# Side-chain substitutions in a minibinder against a bacterial (2Fe-2S)-binding protein

Target, a bacterial (2Fe-2S)-binding protein or one domain of it: MAKEKTWVATVAEIPPGRLHYVDIDGLPIALANVAGTIYAFGDSCRHEGGPLSAGVLIEDTVTCPWHGWTYSVRTGKAIVPPIGIRIPVYEVSVEEEDVFVVVDWPDG

Starting binder, 86 residues: MKTLKEKLDYIYDKYKDNYDKMFDELFKLEKEYPFKYEGFDLKRYIKPMKALAEMFKDNPEYTKERAPIWFKNMVEVVAELEEELQ

Modelled complex:
């Protein structure tokens, strides 16, 4: 796996309690600021691909606005419904005012 | 005695045309019956639905289409958990 660290936003662009969308080379990613900690996860809801970044962030969970599926932003686990599925989560690095996401690209 | 699922369904059916009142009743129910089981907390379902309804308050047709689905997912989880407690 080839790890690539990509600048995605400034910290100011993602205030606490907010969601932020980025596209990293065709990979739709959502960022969530939970009380000053920024998490990154796949933006596509596992149900029908709804945009998680267009939904709501309540504490450390994100809820898709299409059908209300809810995931932990820390682990990616589906909480509603609790059916043993996950969305991908990505490592976030914050350097001063800059937010980076690390993506593990398949390399063959 | 009615189940939590039956109480939730009653509130939804009665107040689905008035979301502010519906959420008031849902939170009142949660305080009276703070149903918690294996990491489940009824507020975990009510708060996101209220936030979604508020987010789309200027697009009521979106909420009309989607809120029944949001509610159904909550009620189905509650029903499954109540059966496990029996």
């Amino acid at each position: 796996m080839a790890k690539e660290k990509t600048w995605v936003a400034t910290v100011a662009e993602i205030p606490p309690g907010r969601l932020h969308y980025v596209d990293i080379d065709g990979l739709p990613i959502a960022l969530a600021n939970v009380a000053g900690t920024i998490y990154a996860f796949g933006d596509s809801c596992r149900h029908e691909g709804g945009p998680l970044s267009a939904g709501v962030l309540i504490e450390d969970t994100v809820t898709c606005p299409w059908h209300g599926w809810t995931y932990s932003v820390r682990t990616g686990k589906a909480i509603v419904p609790p059916i043993g599925i996950r969305i991908p989560v990505y490592e976030v690095s914050v350097e001063e005012e800059d937010v980076f996401v690390v993506v593990d690209w398949p390399d063959g | 005695m009615k189940t939590l699922k039956e109480k939730l369904d009653y509130i939804y059916d009665k107040y689905k045309d008035n979301y502010d009142k519906m959420f008031d009743e849902l939170f009142k129910l949660e305080k009276e019956y703070p149903f918690k089981y294996e990491g489940f907390d009824l507020k975990r379902y009510i708060k996101p639905m209220k936030a979604l309804a508020e987010m789309f308050k200027d697009n009521p047709e979106y909420t009309k289409e989607r809120a029944p689905i949001w509610f159904k997912n909550m009620v189905e989880v509650v029903a499954e958990l109540e059966e496990e407690l029996q």

The site spans target residues Ser53 to Trp70, mostly strands and loops, and the loop from Ile79 to Pro82. The binder meets it with helices 3 and 4. All structures and binding outcomes here are model outputs, and none has been measured. Each step makes one substitution in the parent, the best design up to that point.

## 1. Threonine in place of Val77

With threonine in place of Val77, in binder helix 4, the design is predicted to bind far better. Valine touches target Pro81 and Pro82, whereas threonine touches Val80 and Pro82. Elsewhere, binder Tyr45 gains target Ile79, while binder Leu52 and Tyr62 lose nonpolar contact with target Gly55 and Pro65, respectively. Threonine keeps valine's branched shape and may suit a partly exposed position, but the contacts do not explain so large a gain. Thr77 is carried forward.

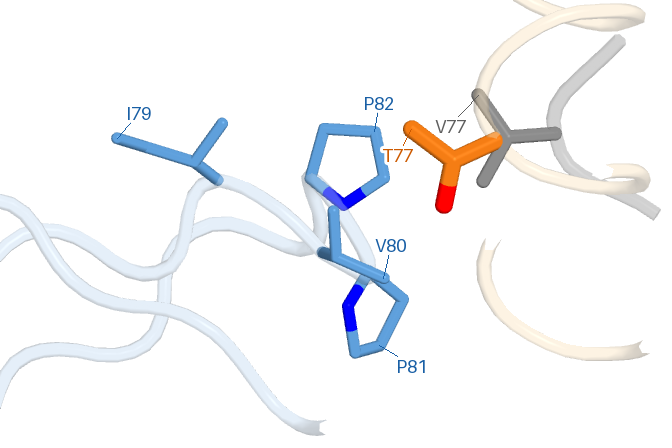
Threonine in place of Val77 beside target Val80, Pro81 and Pro82, with the old side chain gray, the new one orange and target residues blue. Throughout, dashed lines are the polar contacts of just the one model drawn; a bond that most other predictions lack is treated as absent in the text.

## 2. Glutamine in place of Tyr45

Glutamine in place of Tyr45, in binder helix 3, makes the modelled interaction much weaker. Tyrosine lies against target Ile79 and Val80, but glutamine reaches only Val80. New contacts from binder Phe40 to target Val80 and binder Leu52 to target Gly55 do not compensate. A broad ring probably covers this nonpolar patch better than an amide, and Tyr45 stays.

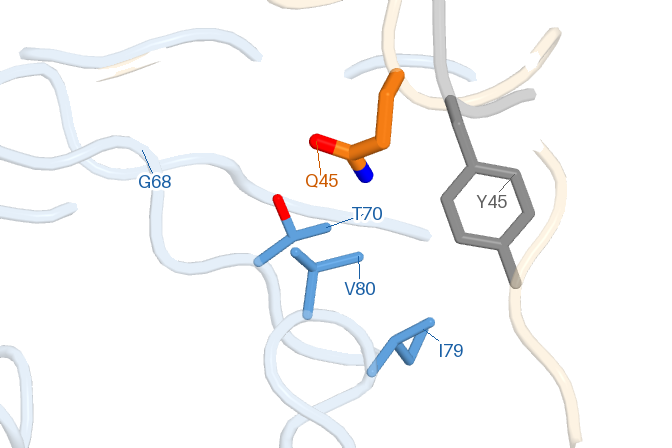
Glutamine in place of Tyr45, with target Ile79 and Val80.

## 3. Leucine in place of Arg66

Leucine in place of Arg66, in binder helix 4, comes out far behind in the prediction. In the parent, arginine rests against target Trp66 and hydrogen-bonds to its backbone and to target His67. Leucine still touches the tryptophan but has no side-chain donor, and losing both bonds is the likely cost. Arg66 is retained.

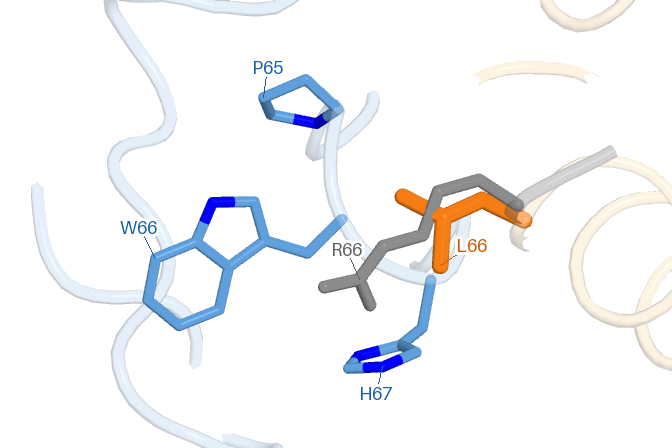
Leucine in place of Arg66, with target Trp66 and His67.

## 4. Leucine in place of Thr77

With leucine in place of Thr77, the binder is predicted to bind far worse. Threonine sits against target Val80 and Pro82, while the variant cannot be placed reliably on the target. Since valine and threonine both fit, leucine's longer reach may crowd this loop. The parent keeps Thr77.

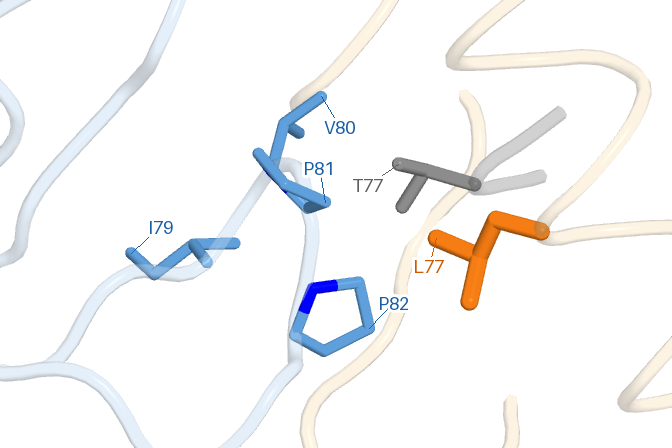
Leucine in place of Thr77, with target Val80, Pro81 and Pro82.

## 5. Tryptophan in place of Leu52

Putting tryptophan in place of Leu52, in binder helix 3, greatly weakens the modelled interaction. Leucine fits against target Val56 and Pro65. The variant's binding geometry is uncertain, so no new contacts can be assigned, but the indole is plausibly too large for this space. Leu52 remains.

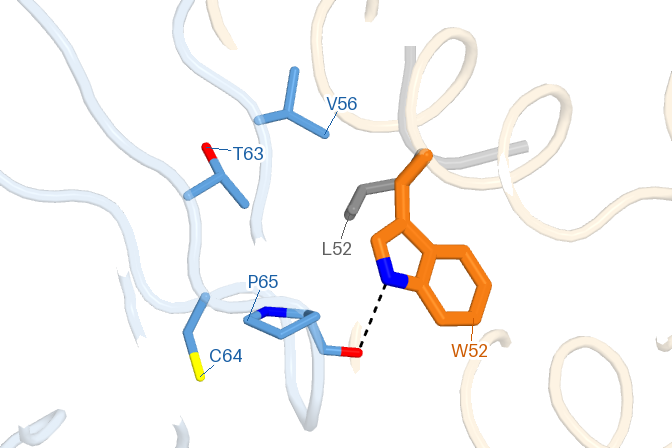
Tryptophan in place of Leu52, with target Val56 and Pro65.

## 6. Tryptophan in place of Arg66

The binder with tryptophan in place of Arg66 is predicted to bind much more weakly. Its new ring touches target Trp66 and His67 but reproduces neither of arginine's hydrogen bonds. Added surface apparently cannot replace those polar contacts, and the substitution is dropped.

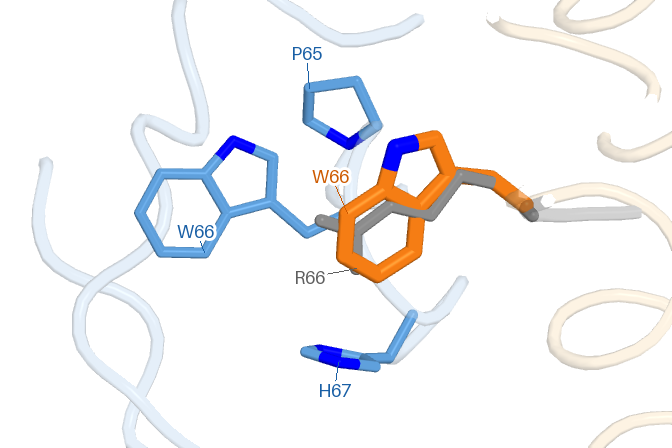
Tryptophan in place of binder Arg66, with target Trp66 and His67.

## 7. Histidine in place of Tyr62

For histidine in place of Tyr62, in binder helix 4, predicted binding is far worse. Both residues hydrogen-bond to the backbone of target Pro65, so the contacts leave the loss unexplained. The shorter histidine might make that bond with poorer geometry. Tyr62 is kept.

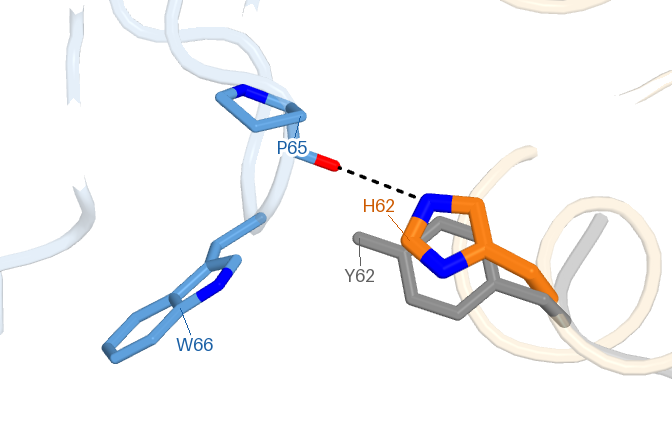
Histidine in place of Tyr62, with target Pro65 and Trp66.

## 8. Methionine in place of Leu52

Methionine in place of Leu52 comes out far behind the parent in the prediction. Leucine's fit against target Val56 and Pro65 gives way to a complex with no dependable arrangement. Methionine is nonpolar and similar in volume, which suggests that leucine's compact, branched shape matters. The parent is unchanged.

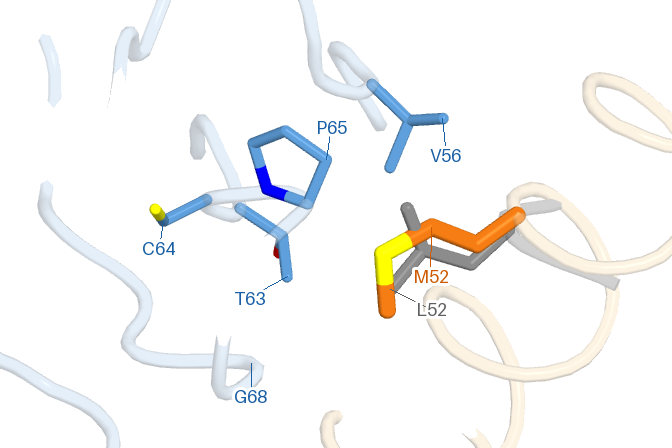
Methionine in place of Leu52, with target Val56, Thr63 and Pro65.

## 9. Lysine in place of Leu52

With lysine in place of Leu52, the modelled interaction gets much weaker. Again no trustworthy complex emerges. Lysine would bring a charge to the nonpolar surface of target Val56 and Pro65 and, like methionine and tryptophan, reaches farther than leucine. Shape may be the shared problem, and Leu52 stays.

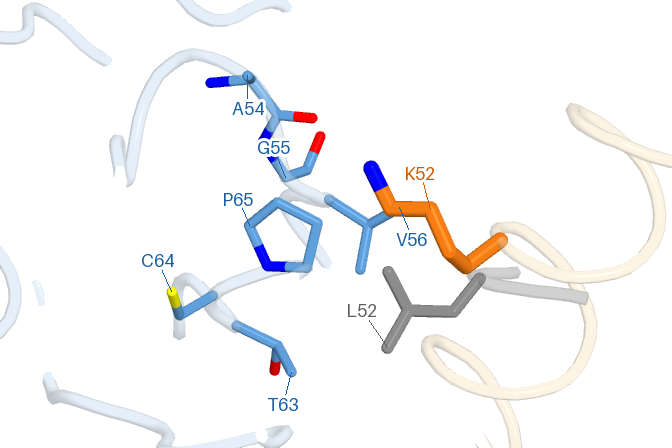
Lysine in place of Leu52, laid onto the parent's pose, with target Val56 and Pro65.

## 10. Histidine in place of Met55

Histidine in place of Met55, in binder helix 3, is predicted to bind worse. Methionine touches target Gly55 and Val56. Histidine keeps Val56, loses Gly55 and hydrogen-bonds to the backbone of target Ala54, while binder Leu52 gains target Thr63. The rigid ring may follow this surface less well than a flexible chain, despite the new bond. The substitution is not adopted.

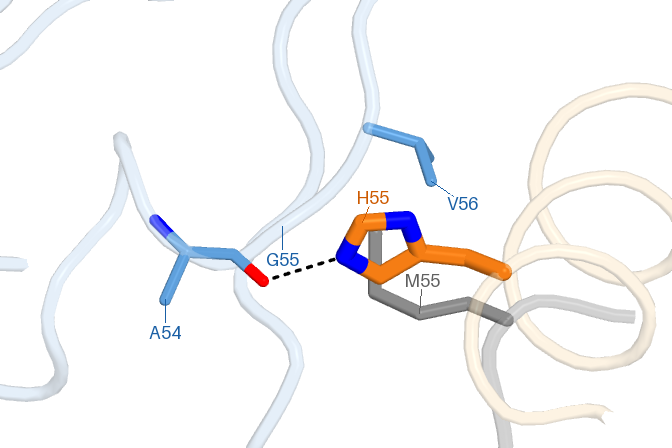
Histidine in place of Met55, with target Ala54, Gly55 and Val56.

## 11. Phenylalanine in place of Arg66

Phenylalanine in place of Arg66 leaves the design far behind in the prediction. The ring contacts target Trp66 and His67 without hydrogen-bonding to either. Leucine and tryptophan lose the same bonds, supporting the inference that arginine's polar tip is what counts. Arg66 is retained.

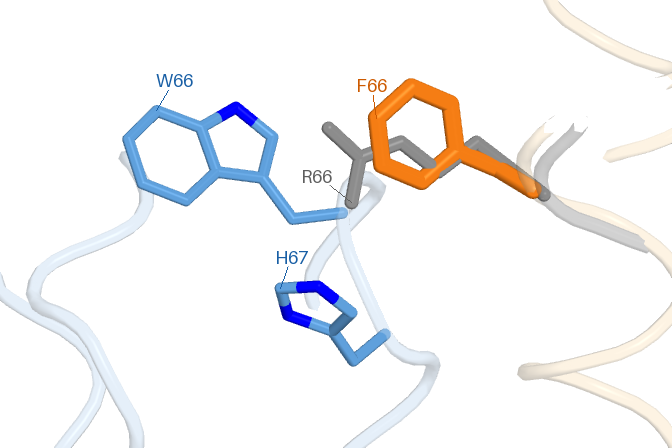
Phenylalanine in place of Arg66, with target Trp66 and His67.

## 12. Phenylalanine in place of Arg44

With phenylalanine in place of Arg44, in binder helix 3, the design is predicted to bind far more weakly. The parent's arginine forms salt bridges with target Glu59 and Asp60, whereas phenylalanine only grazes target Ile79 and Val80. Binder Tyr45 also loses target Ile79, Thr77 loses target Val80, and Asn73 loses its hydrogen bond to the target His67 backbone. The charge pairing probably steadies the wider interface, and Arg44 stays.

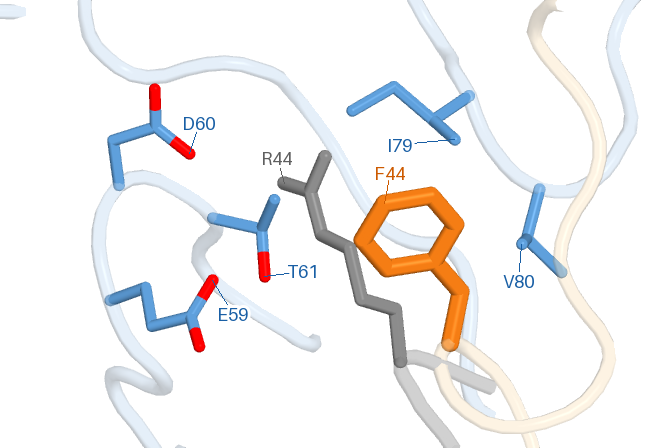
Phenylalanine in place of Arg44, with target Glu59, Asp60, Ile79 and Val80.

## 13. Lysine in place of Met55

Lysine in place of Met55 makes the modelled interaction stronger. It keeps methionine's contact with target Val56 and hydrogen-bonds to the backbones of target Ala54 and Gly55, where histidine bonded only to Ala54. A flexible chain ending in an amine seems well suited to reaching these carbonyls. Lys55 joins the parent.

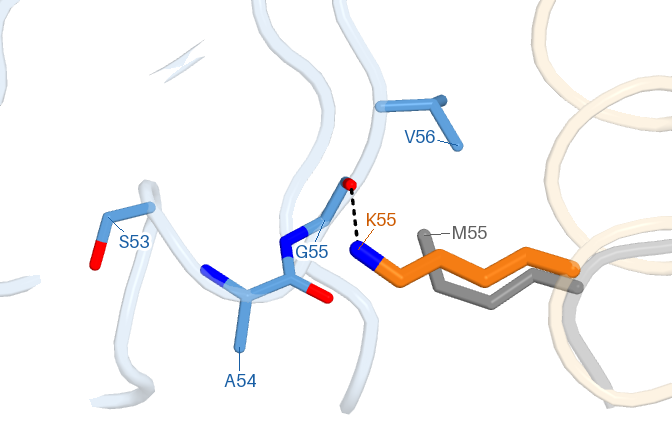
Lysine in place of Met55, with target Ala54, Gly55 and Val56.

## 14. Alanine in place of Pro48

With alanine in place of Pro48, in binder helix 3, the design is predicted to bind more tightly. Proline touches target Ile58 and Thr63, and alanine only Thr63. Binder Arg44 gains target Ile58 as Ala51 loses it, and binder Phe40 gains target Val80. Binder Lys55 loses target Val56, and Asp41 approaches the like-charged target Glu59.

These mixed changes give no clear explanation. Alanine restores a backbone NH and favors helices, so it may let helix 3 settle better. Ala48 is carried forward.

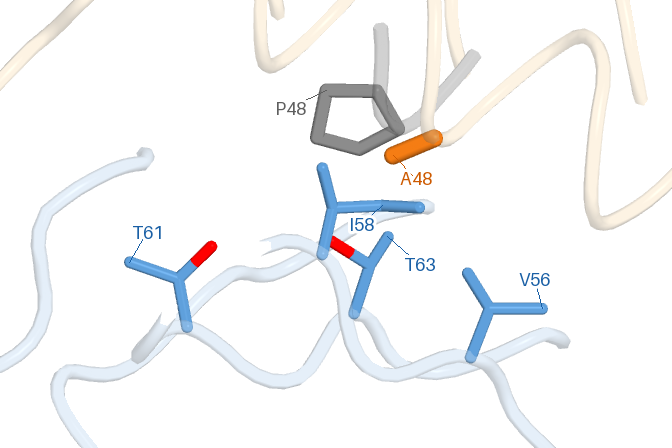
Alanine in place of Pro48, with target Ile58 and Thr63.

## 15. Glycine in place of Ala79

Glycine in place of Ala79, in binder helix 4, leaves predicted binding about the same. Neither residue makes a lasting contact with the target, which probably explains the indifference. The parent keeps Ala79.

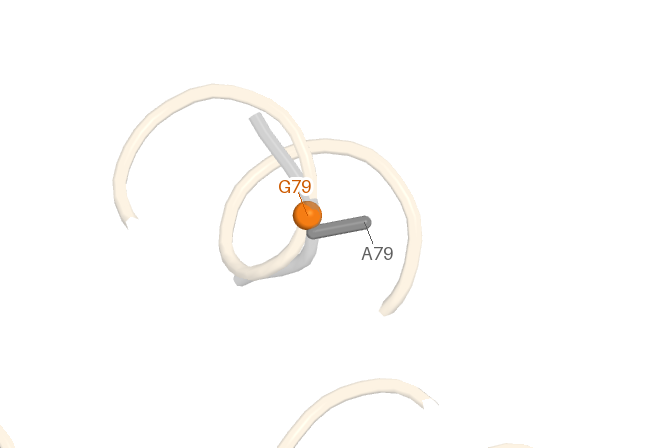
Glycine in place of binder Ala79, with no target residue close enough to be drawn.

## 16. Phenylalanine in place of Asn73

Phenylalanine in place of Asn73, in binder helix 4, comes out roughly level in the prediction. Asparagine hydrogen-bonds to the backbone of target His67, while phenylalanine lies against target His47, His67 and Trp69. The ring contacts may offset the lost bond. With no gain, Asn73 remains.

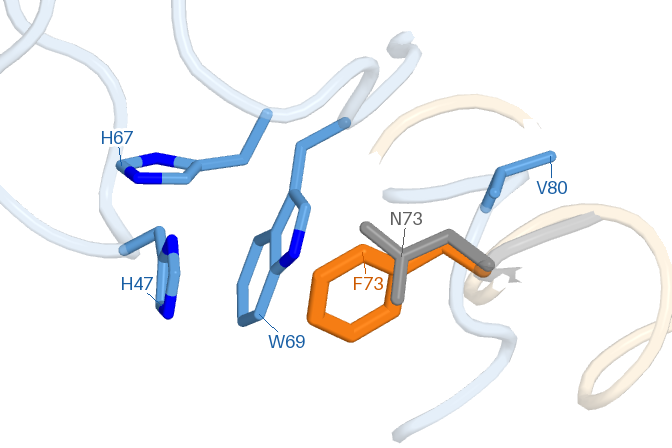
Phenylalanine in place of Asn73, with target His47, His67 and Trp69.

## 17. Lysine in place of Ile69

With lysine in place of Ile69, in binder helix 4, the modelled interaction is essentially unchanged. Both side chains touch target His67, and lysine's hydrocarbon stem presumably serves as well as isoleucine. Ile69 is kept.

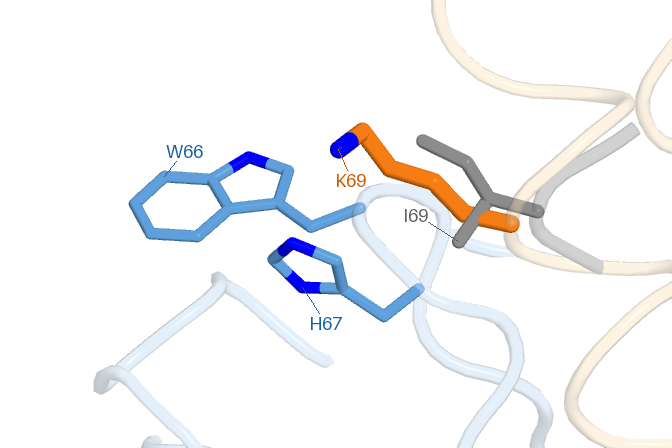
Lysine in place of Ile69, with target Trp66 and His67.

## The final design and what the target wants

The best design overall carries Ala48, Lys55 and Thr77. Its interface is modelled with confidence, and it is predicted to bind far better than the starting binder.

Final binder: MKTLKEKLDYIYDKYKDNYDKMFDELFKLEKEYPFKYEGFDLKRYIKAMKALAEKFKDNPEYTKERAPIWFKNMVETVAELEEELQ

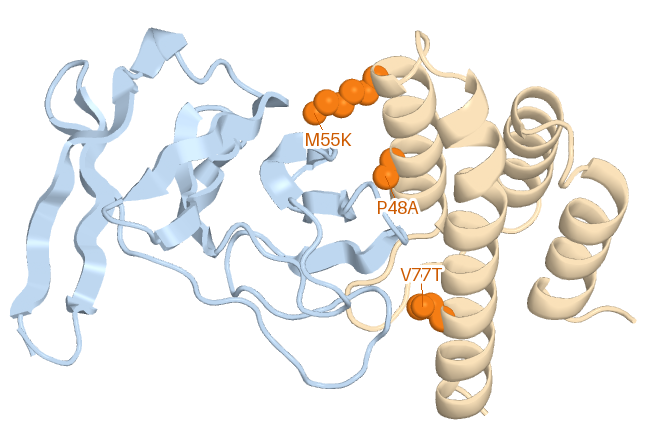
The whole final complex, with the target pale blue, the binder pale orange and side chains that differ from the start as orange spheres.

The predictions favor closely fitted side chains on the target's nonpolar patches. Binder position 52 prefers leucine against target Val56 and Pro65. Position 45 prefers tyrosine, which in the final complex covers target Val80 and hydrogen-bonds to the Gly68 backbone. Position 77 suits a small branched residue, especially threonine, beside target Val80 and Pro82, and position 48 does better with alanine than proline against target Thr63.

Around these patches, the predictions favor long side chains with polar tips. Binder Arg44 pairs with target Glu59 and Asp60, and Arg66 bonds to the target Trp66 backbone and His67. Binder Lys55 reaches the backbone of target Ala54 and Gly55, and Tyr62 that of target Pro65. Binder Trp70 also bonds to the Pro65 backbone, but is never varied.

The predictions argue against longer side chains at binder positions 52 and 77, nonpolar replacements for Arg44 or Arg66, glutamine at 45, and histidine at 55 or 62. Positions 69, 73 and 79 each tolerate the one alternative tried, without predicted benefit.